# Shaping a nanobody against RsfS

The target is the ribosomal silencing factor RsfS from Synergistales, a protein that keeps ribosomal subunits from joining. The site combines a helical stretch, neighboring strands and several loops.

Target sequence: MSKEAQAIVKSLSDKHAEKITVMNLGETTTLADTFILATANSDVHMNTLLETTLDTLEALELPARVEGATSARWRLVDAGNLVIHIFSRQGRDYYGIERIWGDAETFVFDEEMTV

Starting nanobody: QVQLQESGGGLVQAGGSLRLSCAASGTFSFYDLVGWYRQAPGKQREWVAGITSRGSAGYADFVKGRFTISRDNAKNTVFLQMNSLKPEDTAVYYCNRVNSRTLDAGGPWGKGTQVTVSS

Co-folded model of the target and the binder:
Amino acid sequence: MSKEAQAIVKSLSDKHAEKITVMNLGETTTLADTFILATANSDVHMNTLLETTLDTLEALELPARVEGATSARWRLVDAGNLVIHIFSRQGRDYYGIERIWGDAETFVFDEEMTV
Amino acid sequence: QVQLQESGGGLVQAGGSLRLSCAASGTFSFYDLVGWYRQAPGKQREWVAGITSRGSAGYADFVKGRFTISRDNAKNTVFLQMNSLKPEDTAVYYCNRVNSRTLDAGGPWGKGTQVTVSS
């Protein structure tokens, strides 16, 4: 897992995101696209997770594009090889993204995980 | 923009089977998630199953192994095989696309295809 992905996971964990999940979508020796999934428990929490993600990407000097910035269900930050998905609990189930990509190499992270 | 059209619905007795088709007007991208959704009268639309460009599939809990989603890449078509149908499966079934990198949706929802399961 790249330094950039580790930094994002840590920043989301520091803001108490639920069920932080890293999914590697690639199958080749080239760099693979990485999805980071996180779940918020409220609209305010979604805003917090979006802000901390953008602040972390800015600190890493990674250009980023936001989709769905005010969505109550699914917000997305596209940072090139790294795409961060912020869901409400309902949004995570409604789109099925985690279940559909079930063949991807997947890691679940919590606050006690040592880097 | 990829356009989707549903077909294959009908009337079937409980325990029966139906195969739904979702024909696309073009090629799906790697990030496109194609899903089947359903809406019964008076209820909210709910996700049933979805499939990736690589054929990886996921299902809602209520499916409990009764439905199988699949795809034919040569025909740009996604299928939902529904077995062991129950009256509570009665709904209009829709397919739709969302791009998991841009959040671009596949346009407006189609007319759907009616599935009616009699007891």

Numbering runs sequentially along each chain. All structures and binding changes here are computer predictions, not laboratory measurements. Each design modifies the current lead, initially the starting nanobody, and is compared with it.

## Design 1: G58->K

Problem: Binder G58, in CDR2, grazes target R99 and I100. How does lysine fare here?

Solution: The design ranks far worse, with no reliable pose. A long, positive side chain may be crowded or repelled beside target R99.

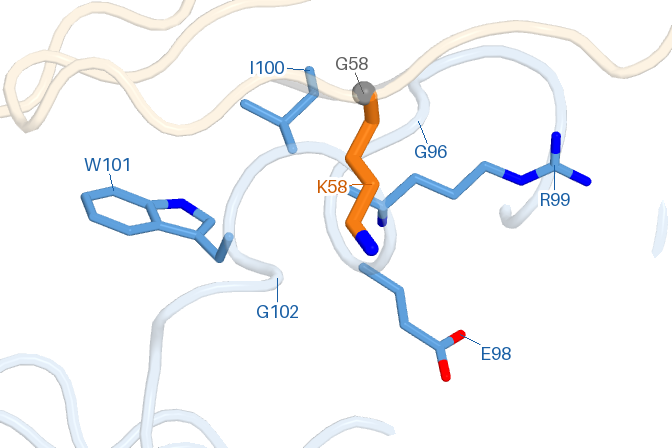
G58->K overlaid on the earlier pose near target R99 and I100, with the old side chain gray, the new one orange and target residues blue. Only one of the repeated predictions is pictured each time, with dashes for its possible hydrogen bonds; the text follows the consensus of the predictions, so the two can differ.

## Design 2: L33->F + L103->S

Problem: Binder L33 (CDR1) rests against target I97, I100 and W101, and binder L103 (CDR3) against target E67, W74 and L76. What follows when both leucines change?

Solution: Computed binding goes down, and the pose is uncertain. Phenylalanine may crowd its patch, or serine may sacrifice nonpolar contact.

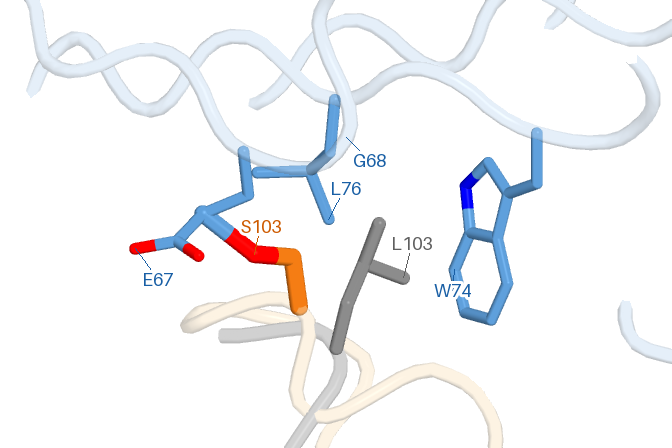
L103->S beside target E67, W74 and L76.

## Design 3: L33->F + R101->Q

Problem: Binder R101 (CDR3) forms a salt bridge with target D78, touches V83 and hydrogen-bonds to the G80 backbone. How does glutamine do, alongside phenylalanine at 33?

Solution: The modelled interaction gets weaker, without a dependable pose. Neutral glutamine cannot form a salt bridge, though either substitution could be responsible.

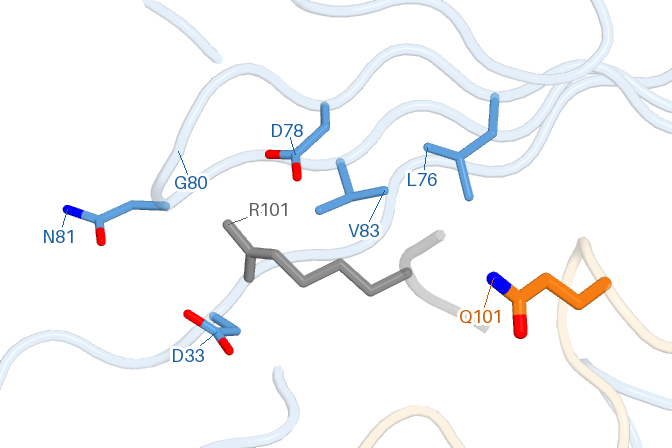
R101->Q overlaid on the earlier pose near target D78, G80 and V83.

## Design 4: Y31->F

Problem: Binder Y31 (CDR1) lies against target F35. Does its hydroxyl matter?

Solution: Apparently so: the design ranks worse and yields no trustworthy pose. The hydroxyl may serve a polar role, which the ring contact alone does not explain.

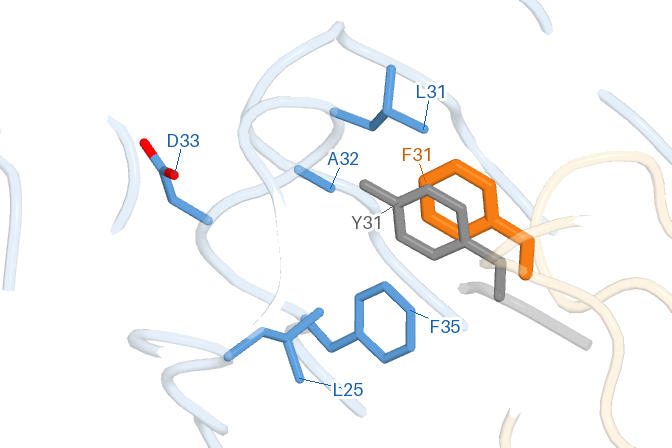
Y31->F near target A32, D33 and F35.

## Design 5: S100->P

Problem: Binder S100 (CDR3) touches target F35. What does a rigid proline do?

Solution: Computed binding holds about level, so the lead stays. Proline reaches target F35, W74 and W101, but losses elsewhere, including binder Y59's backbone hydrogen bond to target R99, may offset this.

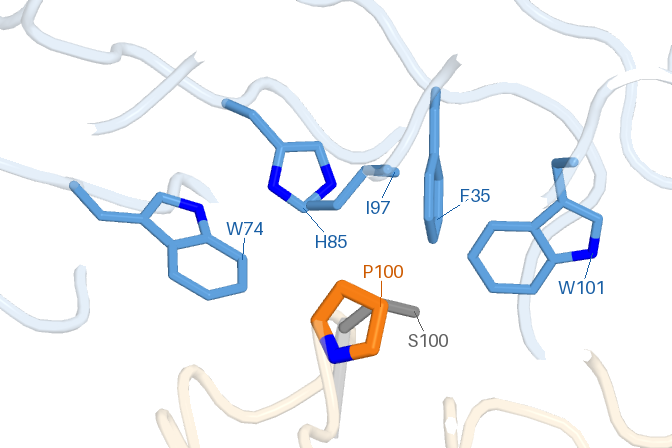
S100->P among target F35, W74 and W101.

## Design 6: L33->F + S56->Y

Problem: Binder S56 (CDR2) hydrogen-bonds to target D103 and the I100 backbone, near L33's nonpolar patch. How do two aromatic replacements fare?

Solution: The design ranks far worse, and its placement is unclear. All three designs carrying F33 lose ground, suggesting crowding, but it is never tested alone.

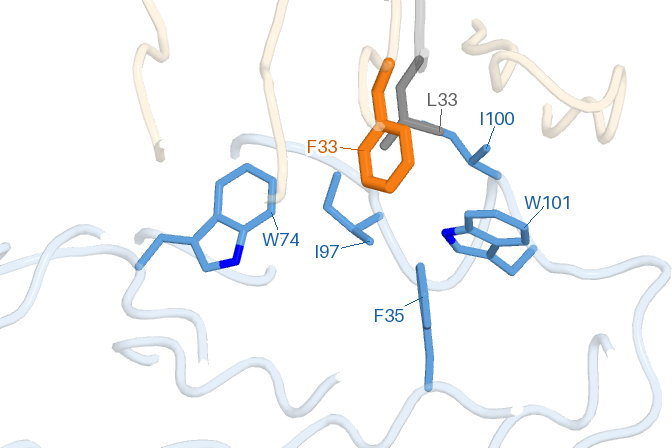
L33->F near target I97, I100 and W101.

## Design 7: T52->S + A105->E

Problem: Binder T52 (CDR2) contacts target I100 and W101, while binder A105 (CDR3) has no consistent partner. What comes of trimming one and charging the other?

Solution: The modelled interaction gets much stronger, and this becomes the current lead. S52 keeps only the W101 contact. E105 hydrogen-bonds to target Y95, which binder W47 now also touches. Anchoring Y95 plausibly helps, although neither substitution is isolated.

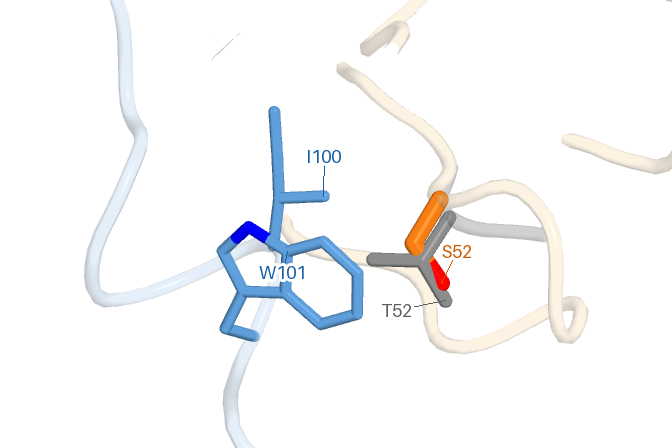
T52->S beside target I100 and W101.

## Design 8: F30->Y + R101->N

Problem: Binder F30 (CDR1) leans on target W101, and binder R101 now pairs with both target D33 and D78. What happens with tyrosine and asparagine?

Solution: Computed binding goes down sharply, leaving no credible pose. As in design 3, losing the positive charge is a likely cost, though Y30 may contribute.

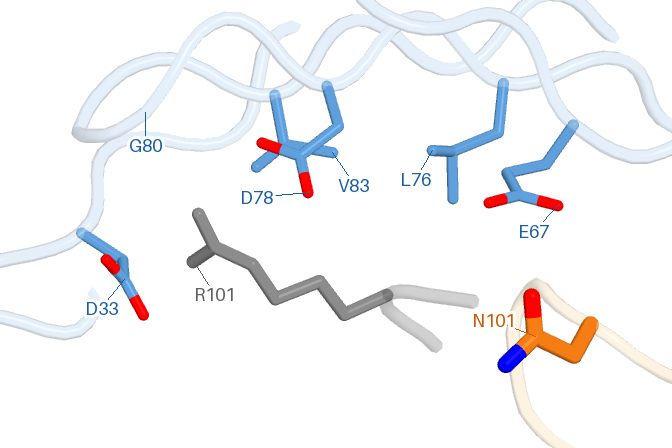
R101->N overlaid on the earlier pose near target D33, D78 and G80.

## Design 9: F30->G + I51->L

Problem: Binder F30 meets target W101, and binder I51 (CDR2) brushes target I100. What if the first loses its ring and the second becomes leucine?

Solution: The pair ranks worse. G30 only skims target L31 and W101, while L51 remains marginal. Lost aromatic packing is the likelier cause.

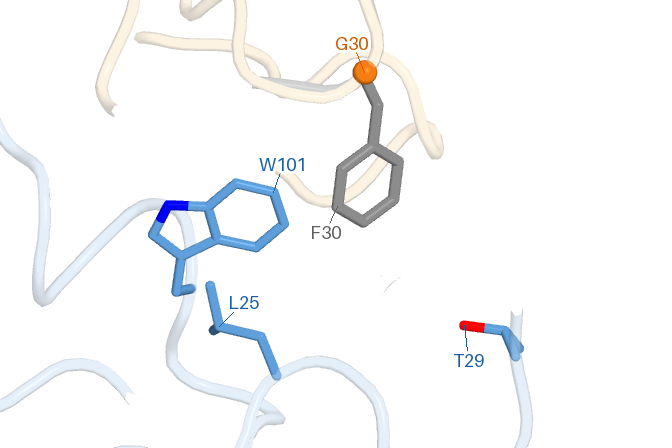
F30->G near target L25, T29 and W101.

## Design 10: G58->P

Problem: Binder G58 still sits lightly against target R99 and I100. How does proline compare?

Solution: The modelled interaction gets much weaker. Proline presses on both residues, but binder framework residues Y37 and W47 lose packing against target Y94, and W47 against Y95. The local gain may displace the wider interface.

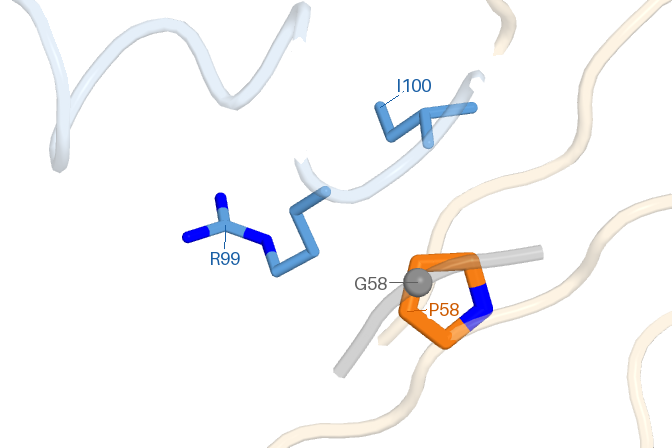
G58->P beside target R99 and I100.

## Design 11: T102->M

Problem: Binder T102 (CDR3) makes glancing contact with target E67 and L76. What does a longer side chain change?

Solution: The ranking is essentially unchanged, and the lead stays. Methionine also reaches target R65, but all its contacts are faint, suggesting a peripheral position.

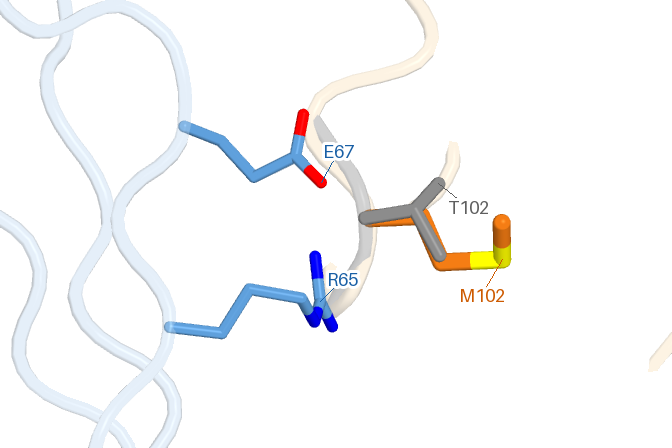
T102->M near target R65 and E67.

## Design 12: R54->K + S56->N

Problem: Binder R54 (CDR2) touches target W101, hydrogen-bonds to the L25 backbone and forms a salt bridge with D103. Binder S56 also bonds to target D103. Are similar residues interchangeable here?

Solution: Computed binding goes down. K54 merely grazes target T29, and N56 lies against target I100 and W101 without hydrogen bonds. The polar network seems to be lost with too little in return.

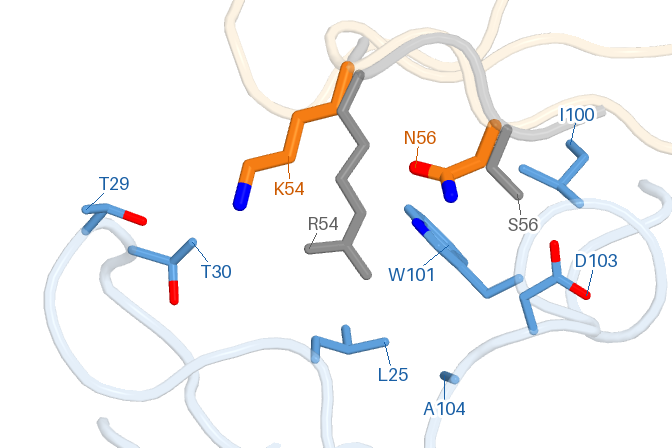
R54->K + S56->N near target T29, I100, W101 and D103.

## Design 13: G107->E

Problem: Binder G107 (CDR3) has no lasting contact with the target. What does glutamate do?

Solution: The design ranks better and becomes the current lead. E107 has no steady partner either, so contacts do not explain the gain. An effect on loop shape is possible.

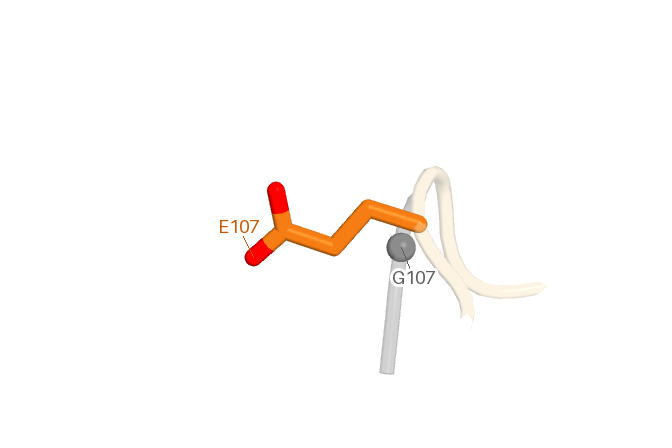
G107->E, with no target residue close enough to draw.

## Design 14: S52->F + S56->I

Problem: Binder S52 touches target W101, and binder S56 hydrogen-bonds to target D103 and the I100 backbone. What results from making both nonpolar?

Solution: The modelled interaction gets stronger, and the pair is carried forward. F52 rests on target W101, while I56 meets target I100, F107 and F109. Binder Y31 trades its hydrogen bond to target D33 for one to the A32 backbone. Hydrophobic burial probably outweighs serine's lost bonds, though the credit cannot be divided.

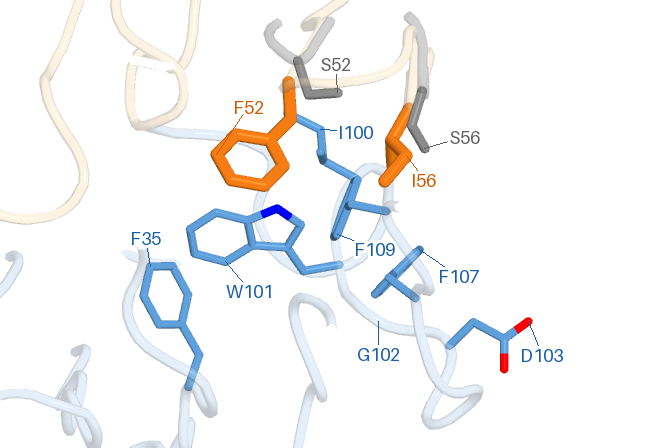
S52->F + S56->I among target I100, W101, F107 and F109.

## Design 15: Y31->F + L103->A

Problem: Besides bonding to target A32, binder Y31 touches L31 and F35. Binder L103 covers target E67, W74, R75 and L76. What if both are trimmed?

Solution: Computed binding goes down steeply, and the pose shifts. F31 now meets target F35, L76 and V83, A103 moves to target R73 and Y95, and binder D61 loses its salt bridge with target R99. The hydroxyl and the leucine may both help hold the nanobody in register.

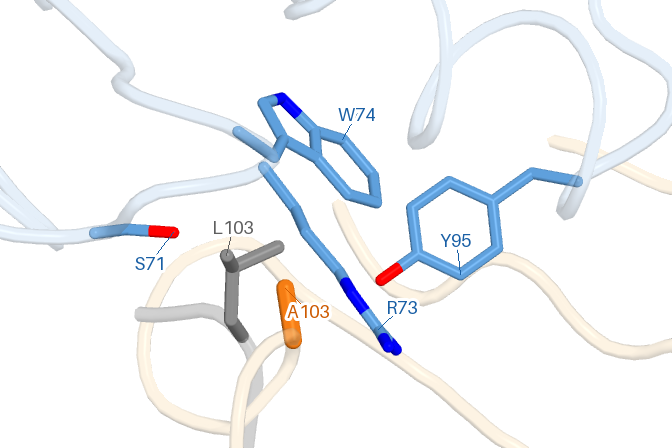
L103->A near target R73, W74 and Y95, with the old binder overlaid on the new pose.

## Design 16: G58->N

Problem: Binder G58 remains just within reach of target R99 and I100. How does a small polar residue fare?

Solution: It ranks far worse. Asparagine touches target R99 and hydrogen-bonds to its backbone, but binder W47 loses target Y95. With three different replacements all costly, glycine's small size or backbone freedom probably matters.

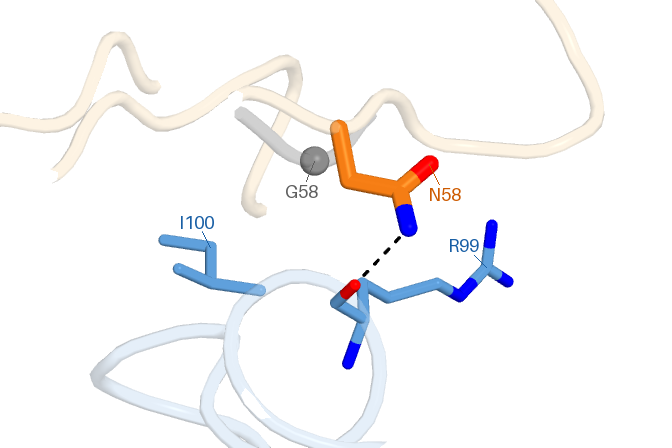
G58->N beside target R99 and I100.

## The resulting nanobody

Design 14 is the best overall, carrying T52->F + S56->I + A105->E + G107->E relative to the start. It ranks far better than the starting nanobody, with a confidently predicted interface.

Final sequence: QVQLQESGGGLVQAGGSLRLSCAASGTFSFYDLVGWYRQAPGKQREWVAGIFSRGIAGYADFVKGRFTISRDNAKNTVFLQMNSLKPEDTAVYYCNRVNSRTLDEGEPWGKGTQVTVSS

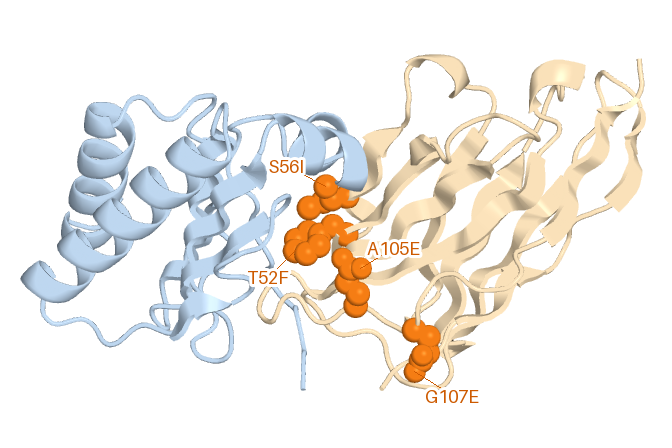
The final complex, with the target pale blue, the binder pale orange and side chains that differ from the start as orange spheres.

## What RsfS wants from a binder

The predictions favor nonpolar coverage of the target's aromatic and aliphatic surface. Binder F52 and I56, tested only together, cover target I100, W101, F107 and F109. Leucines at binder 33 and 103 flank target W74, F30 meets target L31 and F109, and framework W47 lies along the helical stretch.

They also favor polar anchors: binder R101 at target D78, binder D61 at target R99, binder E105 at target Y95, and binder tyrosines 31 and 37 at the backbone of target A32 and Y94, respectively. Glutamate is preferred to glycine at binder 107 for reasons that remain unclear, while positions 100 and 102 tolerate the replacements tried.

The clearest things to avoid are replacing binder G58 and removing Y31's hydroxyl. Paired substitutions also argue, less firmly, against phenylalanine at 33, glycine at 30, a neutral residue at 101, a small one at 103, and R54->K + S56->N. An added contact is not enough by itself, since the models favor designs that also preserve the surrounding interface.